Q: What surface does this nanobody cover on its target, a DUF4180 domain-containing protein from Chloroflexota?

A: The modelled site is mostly helical, mixing leucines and small residues with charged side chains. All structures and binding changes here are computed predictions, not laboratory measurements.

Q: Here is the target: MNYTLISTGNRSFLACSPDGPDSRVQSERDALDLVAACGENGTENLLLPAGCLNEDFFRLSTGLAGAILLKFSNYHIRCALVLSSEQAHRGRFAELVLEANRRNRELHFFTRSAEAERWLIDEGG

And here is the starting binder: EVQLVESGGGVVQPGGSLRLSCAASGFTVSSHALYWYRQAAGIERELIASIKFFIFISYVDSVKGRFTISRDNSENTMYLQMNSLRAEDTGLYYCAALDMDDDSKEPRYWGQGTLVTVSS

Co-folded model of the target and the binder:
């Protein structure tokens, strides 16, 4: 997992990118490692592409999404996830996407990276 | 076998508090949408609180600010903390669950209920 701290004015976020097919977030421990990486870089804002997530994230009954998202919530990580259009509209997962984007101030899903980055540096959120 | 067992109901005066528990077996609470319903005498069962998609909590307006839904994954148990209780909160309280990948609009698993009576 590669991390890049991106700063714009007085706002910053940690951008994640995959470091090969086996570097995906697949456990609660991996979520805590991301929280720690944010803290080490002095930010609470995280950009997380879907390529950094194990496919089990998108099957809600596996519990992987719950394990990851609950940790981010408990540590007040503001997370923008960038999904493919297919992932964002996939079955029951699409309902999670809609609920988060409607109601949540700390979790949003996007299909375009530029929108996610803009949301992360938005002073109102 | 899937089971949900409610406990913690009882008689309490107006303004009092109760904590309801819903112990689950046969599935893990972390994989399910979780719900509290209540049924007062002579009316249909109503949804009053839910945890969906792990972190999204909703309440009916009549209990907002007074009731708190929560869960403890290590105990495989859901809770309803009820504060500032009113006479109209009297009823039978049910916990319910639905697998998050299930496309049903209604919960599939239900407890037998625990009675809450708010009276002076």
């Amino acid at each position: 997992m590669n991390y890049t701290l991106i700063s714009t004015g007085n706002r910053s976020f940690l951008a994640c990118s995959p470091d090969g097919p086996d570097s995906r977030v697949q456990s609660e421990r991996d979520a805590l490692d991301l929280v720690a990486a944010c803290g080490e870089n002095g930010t609470e804002n995280l950009l997380l592409p879907a390529g950094c997530l194990n496919e089990d994230f998108f099957r809600l009954s596996t519990g992987l999404a719950g394990a990851i998202l609950l940790k981010f919530s408990n540590y007040h990580i503001r997370c923008a996830l960038v999904l493919s259009s297919e992932q964002a509209h996939r079955g029951r997962f699409a309902e999670l996407v809609l609920e988060a984007n409607r109601r949540n101030r700390e979790l949003h899903f996007f299909t375009r990276s530029a929108e996610a980055e803009r949301w992360l540096i938005d002073e109102g959120g | 076998e899937v089971q949900l067992v409610e406990s913690g109901g009882g008689v309490v005066q107006p303004g009092g508090s109760l904590r309801l528990s819903c112990a689950a077996s046969g599935f893990t609470v972390s994989s399910h949408a979780l719900y509290w319903y209540r049924q007062a005498a002579g009316i249909e069962r109503e949804l009053i609180a839910s945890i969906k998609f792990f972190i999204f909590i909703s309440y009916v307006d009549s209990v907002k600010g007074r009731f708190t839904i929560s869960r403890d994954n290590s105990e495989n148990t859901m809770y309803l903390q009820m504060n500032s209780l009113r006479a109209e909160d009297t009823g039978l309280y049910y916990c319910a669950a639905l697998d998050m990948d299930d496309d049903s609009k209604e919960p599939r698993y239900w407890g037998q209920g625990t009675l809450v009576t708010v009276s002076s």

Numbering is sequential along each chain, with no antibody scheme, and each trial mutates the running best binder. What is the predicted effect of p.Phe56Gln, in CDR2?

A: Negative. An aromatic ring gives way to a polar amide, but neither this variant nor the start can be placed reliably on the target, so no contact explains the drop.

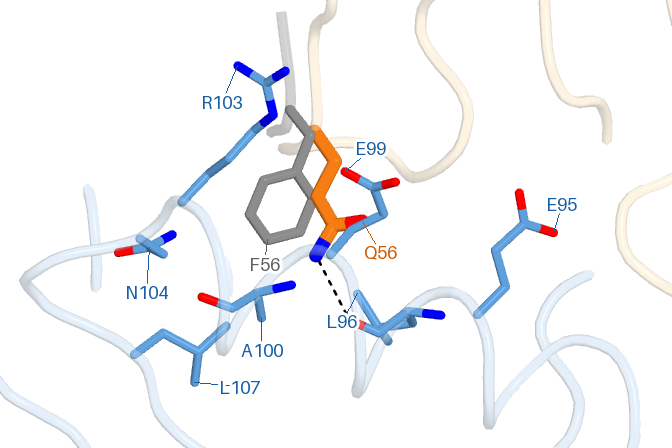
The p.Phe56Gln site, with the old side chain gray, the new one orange and target residues blue, including Glu99, Ala100 and Arg103. These views use one predicted model apiece and draw its polar contacts as dashes; only those that persist from model to model count as bonds in the text.

Q: Would p.Ile55Val, next door, hurt the binder's grip?

A: No, predicted binding holds steady. Valine keeps the branched, hydrophobic character with one carbon fewer. The pose remains uncertain, and a tie leaves the running best unchanged.

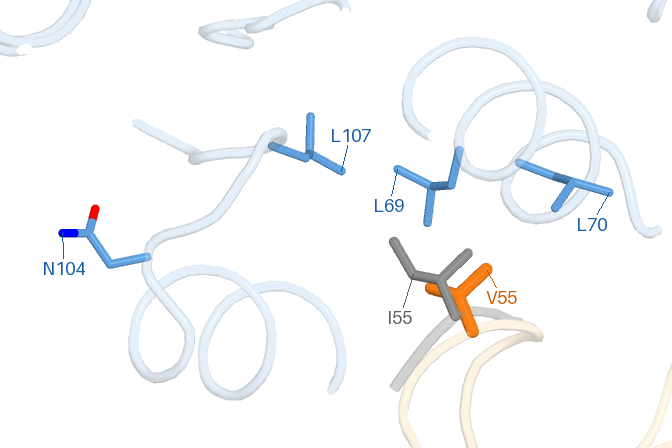
The p.Ile55Val site with target Leu69, Leu70 and Leu107.

Q: Is p.Phe54Lys, also in CDR2, likely to compromise the hold?

A: Unlikely; the modelled hold stays about the same. Trading a ring for a positive charge is a substantial change, and without a dependable pose it is unclear why it is tolerated.

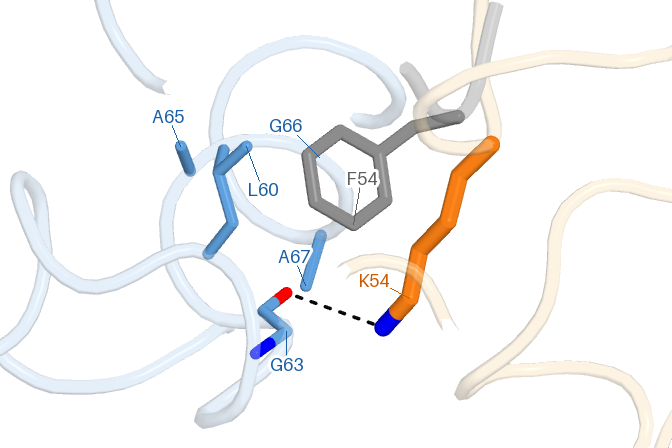
The p.Phe54Lys site with target Leu60, Ala65 and Gly66.

Q: What verdict would you give p.Ser104Asp, in CDR3?

A: Neutral; predicted binding is flat. A carboxylate replaces a small hydroxyl, with no trustworthy contacts for either.

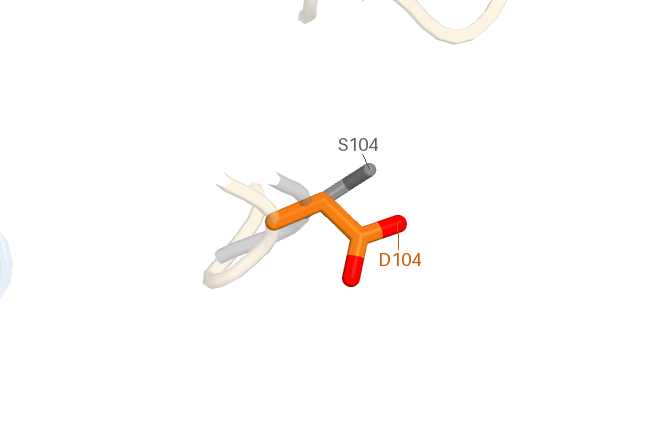
The p.Ser104Asp site, with no target residue near enough to draw.

Q: What does p.Phe53His in CDR2 do to binding?

A: Negative, by prediction. Histidine keeps a ring but is smaller and more polar. Phenylalanine's size or hydrophobicity may matter, though the placement is too uncertain to show how.

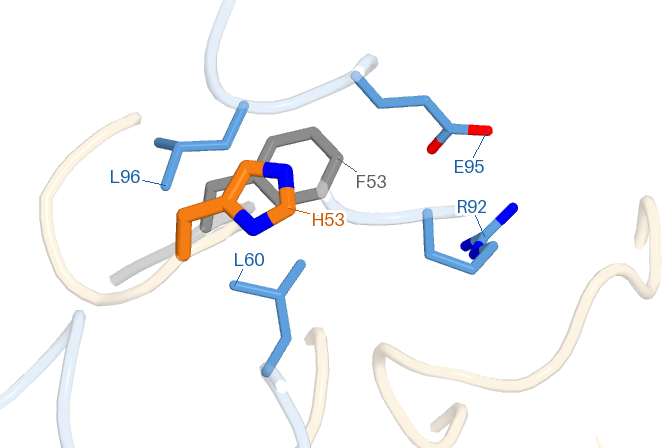
The p.Phe53His site with target Leu60, Glu95 and Leu96.

Q: Would p.Phe56Asn weaken the grip?

A: Yes, it is expected to. The contacts are unresolved, but both amides fare worse than phenylalanine, suggesting that this CDR2 position prefers a nonpolar side chain.

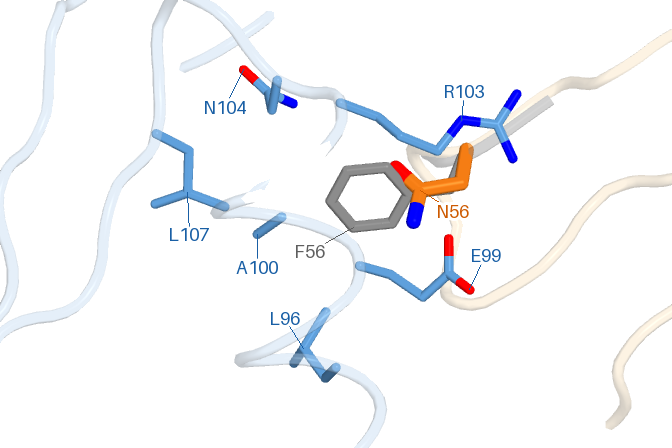
The p.Phe56Asn site with target Glu99, Ala100 and Arg103.

Q: Might p.Asp101Pro, in CDR3, compromise the hold?

A: Yes, the prediction says it likely does. Proline removes a charge and a backbone hydrogen-bond donor while restricting the loop. With no reliable pose, any of these could be responsible.

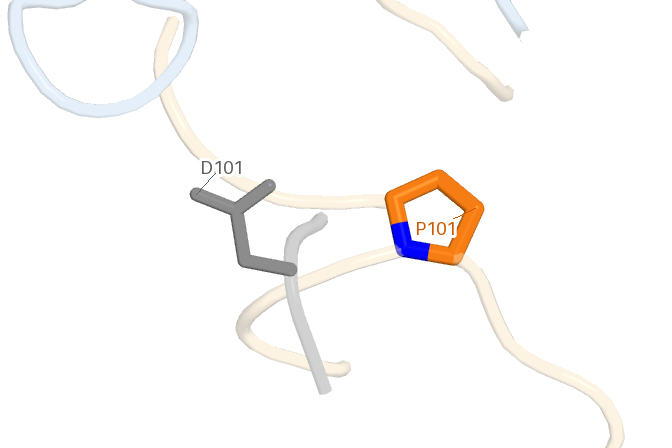
The p.Asp101Pro site, with the old binder laid onto the new pose and no target residue close enough to draw.

Q: How would you judge p.Phe53Leu, back in CDR2?

A: Unfavourable; computed binding goes down. Leucine is hydrophobic too, so the flat ring itself may matter. That is a chemical inference, since the pose is still unsettled.

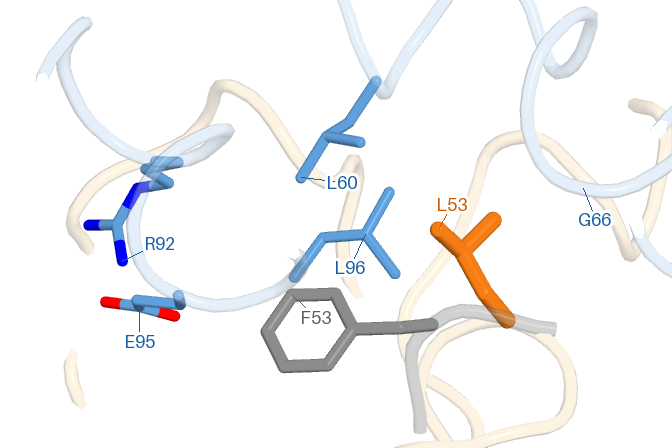
The p.Phe53Leu site with target Leu60, Glu95 and Leu96.

Q: What's the effect of p.Ser104Thr?

A: Neutral, as modelled. Threonine keeps the hydroxyl and adds a methyl group. No contacts can be assigned, and this CDR3 position seems indifferent to both replacements.

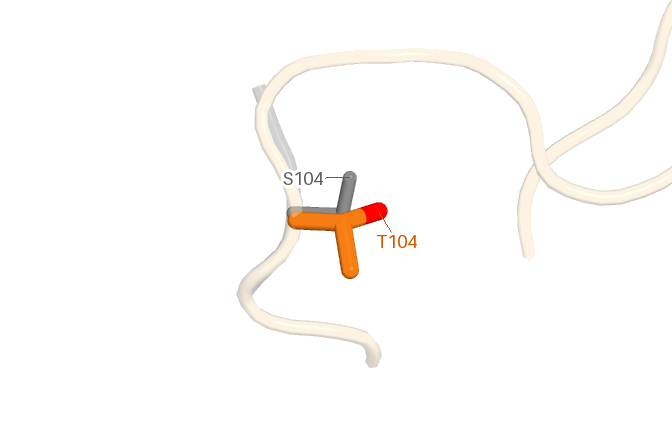
The p.Ser104Thr site, with no target residue near enough to show.

Q: Would p.Phe53Arg hurt the grip?

A: Yes, predicted binding weakens. Arginine is large but flexible and charged, so bulk alone apparently cannot replace the ring. The binder's placement is again uncertain.

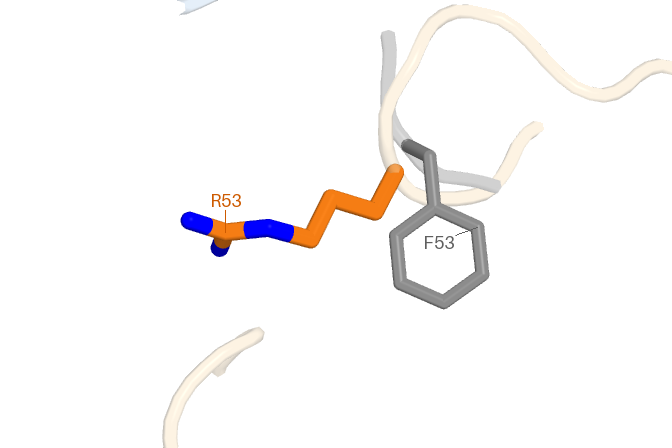
The p.Phe53Arg site, with the old binder overlaid on the new pose and no target residue within drawing range.

Q: Is p.Phe53Asp likely to loosen the hold?

A: Yes, a looser hold is expected. No dependable contacts explain it, but aspartate is short and charged, and its result fits a preference for a large nonpolar ring.

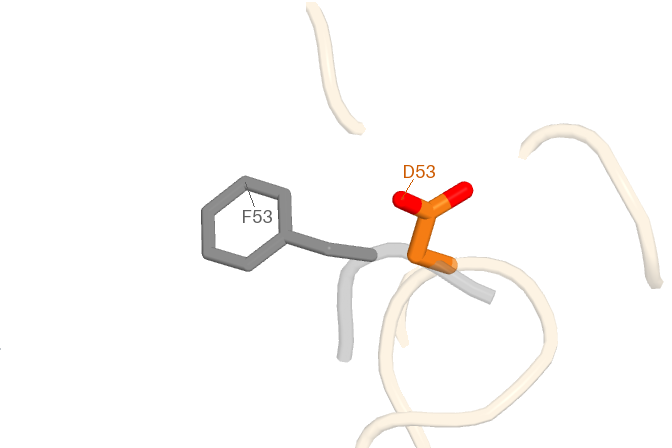
The p.Phe53Asp site, with the old binder superimposed on the new pose and no target residue close enough to show.

Q: What is your verdict on p.Phe56Val?

A: Neutral; computed binding is about level. Valine is tolerated where the amides are not, so hydrophobicity may count for more than aromaticity here, although the pose remains doubtful. The start is still the running best.

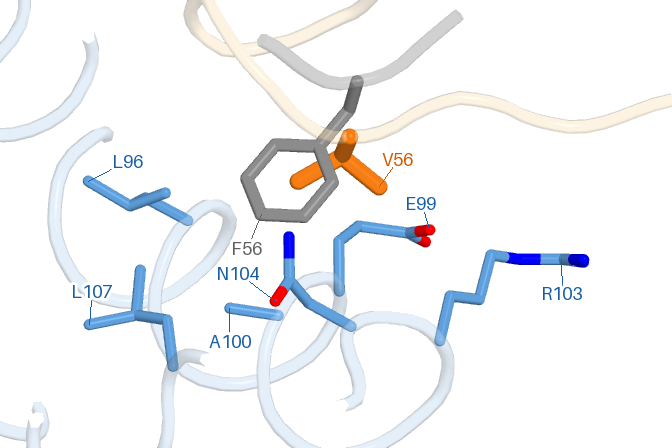
The p.Phe56Val site with target Glu99, Ala100 and Arg103.

Q: What effect does p.Ala33Asn, in CDR1, have on binding?

A: Positive, in the prediction, and it becomes the running best. The binder can now be placed on the target, yet its Asn33 makes no consistent contact there. The amide might help organise the binding loops in a way alanine's methyl cannot, but direct contacts do not explain the gain.

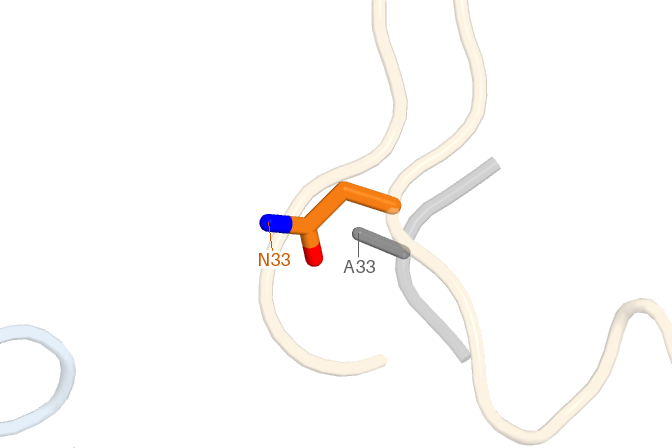
The p.Ala33Asn site, with no target residue near enough to draw.

Q: Would adding p.Ser31Thr, also in CDR1, hurt the grip?

A: No, it is predicted to improve it, and it is carried forward. The binder's Ser31 has no stable contact, whereas Thr31 grazes target Leu60, Ser61 and Gly63. The extra methyl group plausibly brings this loop just within reach of the surface while preserving the hydroxyl.

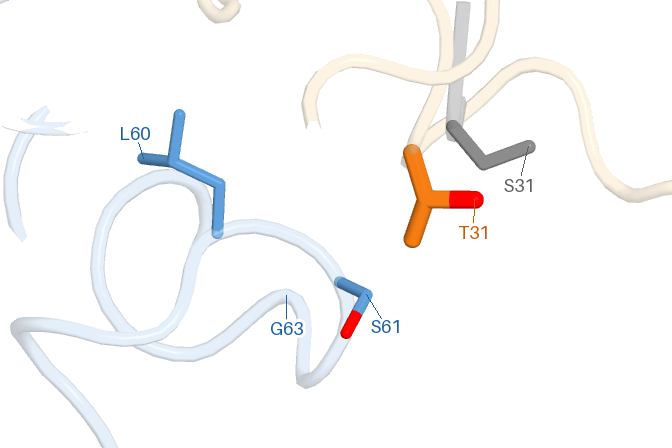
The p.Ser31Thr site with target Leu60, Ser61 and Gly63.

Q: Would p.Met100Trp, in CDR3, compromise the hold?

A: Yes, the modelled hold weakens, so methionine stays. Both side chains rest against target Leu60, and in both designs this position's backbone hydrogen-bonds to target Arg92. Tryptophan also reaches target Gly66. Meanwhile the binder's Phe54 loses its packing against target Leu60, Ala65 and Leu96 and picks up Leu70. The bulky indole seems to push Phe54 out of a better hydrophobic seat.

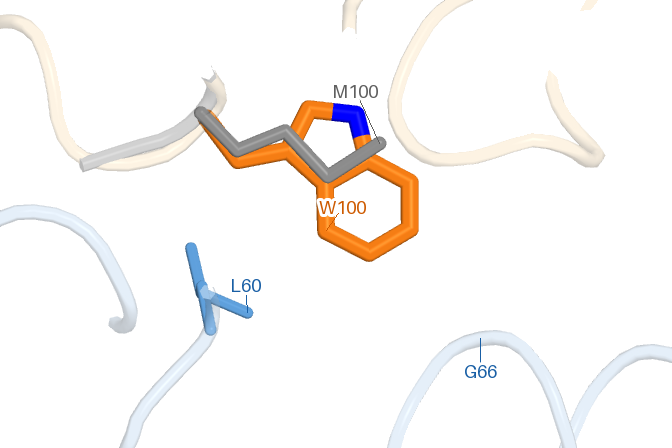
The p.Met100Trp site with target Leu60 and Gly66.

Q: What verdict does the neighbouring mutation p.Asp101Glu get?

A: Favourable; predicted binding goes up, and it joins the running best. The binder's Asp101 lies against target Ser61, hydrogen-bonding to its side chain and backbone. Glu101 keeps the packing and the backbone bond, gives up the side-chain bond, and adds one to the backbone of target Leu60. The binder's Asp103 also settles against target Arg92. An extra methylene probably lets the same charge reach a better position along the target's backbone.

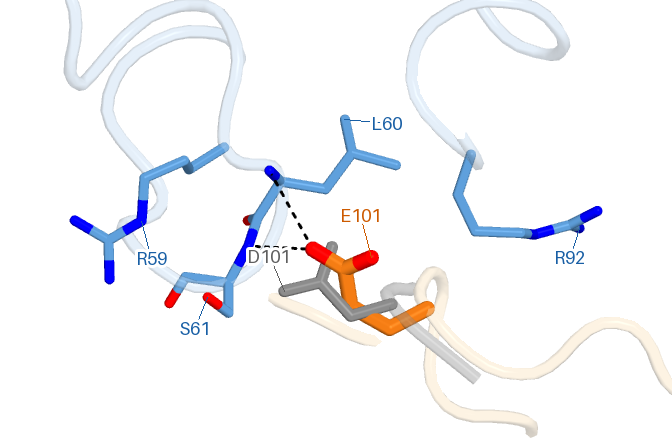
The p.Asp101Glu site with target Arg59, Leu60, Ser61 and Arg92.

Q: What is the effect of p.Ile55Phe, in CDR2?

A: Negative, as computed, so isoleucine stays. The binder's Ile55 nestles against target Leu69 and Leu70. Phenylalanine keeps both and extends to target Leu107, on a strand. Elsewhere, binder Glu101 gains packing against target Leu60, while binder Asp103 loses its contact with target Arg92. The larger ring may shift the binder at a cost that the added contacts do not repay.

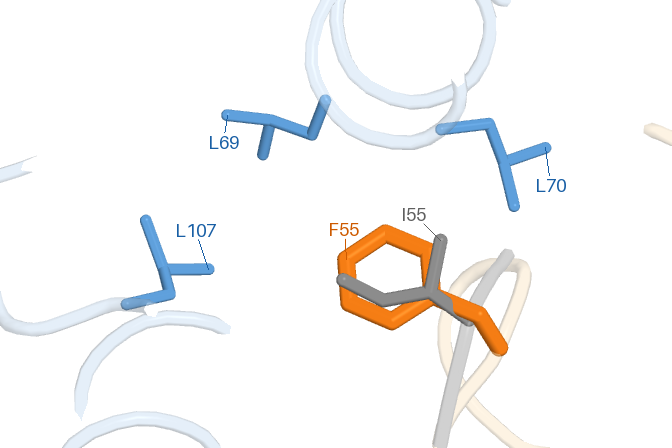
The p.Ile55Phe site with target Leu69, Leu70 and Leu107.

Q: Would p.Met100Leu hurt the binder's grip?

A: No, binding is expected to hold steady, and the running best keeps methionine. Leucine preserves the packing against target Leu60 and the backbone hydrogen bond to target Arg92. The binder's Phe54 keeps its partners and adds target Gly63. A medium-sized hydrophobic side chain apparently fits here without crowding CDR2.

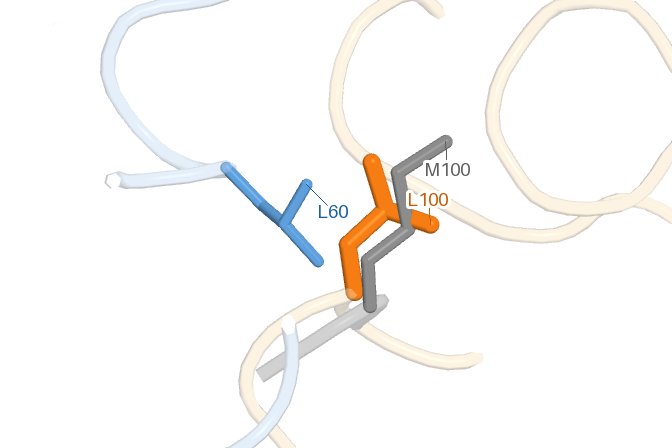
The p.Met100Leu site with target Leu60.

Q: Which design comes out best overall?

A: The one carrying p.Ser31Thr, p.Ala33Asn and p.Asp101Glu. Its predicted binding is far better than the start's, and its interface is modelled with confidence. Its sequence is: EVQLVESGGGVVQPGGSLRLSCAASGFTVSTHNLYWYRQAAGIERELIASIKFFIFISYVDSVKGRFTISRDNSENTMYLQMNSLRAEDTGLYYCAALDMEDDSKEPRYWGQGTLVTVSS

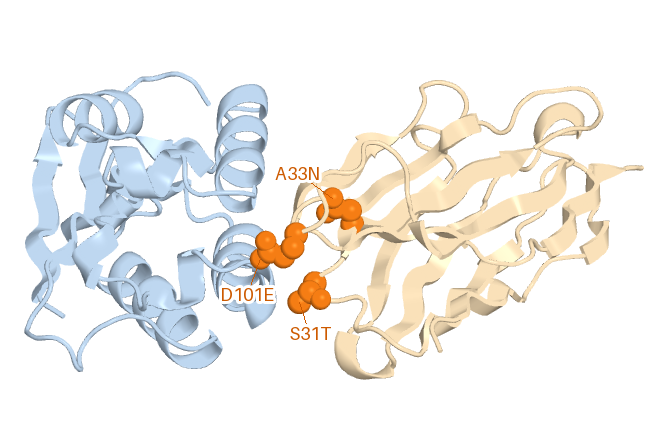
The whole final complex, with the target pale blue, the binder pale orange and the side chains that differ from the start as orange spheres.

Q: What does this target want from a binder?

A: The predictions favour a hydrophobic CDR2 laid across the target's helices. Binder Phe53 meets target Leu60, Glu95 and Leu96, and binder Phe54 covers target Leu60, Ala65, Gly66 and Leu96. Binder Ile55 sits against target Leu69 and Leu70, while binder Phe56 lies along target Glu99, Ala100 and Arg103. That arginine also hydrogen-bonds to the binder's Ser58 and the backbone of its Ile57.

Within this loop, the predictions favour phenylalanine at 53, a compact branched side chain at 55 and a nonpolar one at 56. Lysine at 54 and valine at 55 or 56 are tolerated, but only tested in designs with an uncertain pose, so that tolerance may not carry over.

In CDR3, they favour methionine or leucine at 100 against target Leu60, and glutamate at 101 to reach the backbone of target Leu60 and Ser61. Target Arg92 is held by backbone hydrogen bonds from binder Met100 and Asp102, with packing from binder Asp103. In CDR1, they favour threonine at 31, against target Ser61, and asparagine at 33, whose benefit appears indirect.

The changes predicted to weaken binding, and so best avoided, are replacing the binder's Phe53, polar amides at 56, proline at 101, and bulky rings at 55 or 100, which gain local contacts while others are lost elsewhere.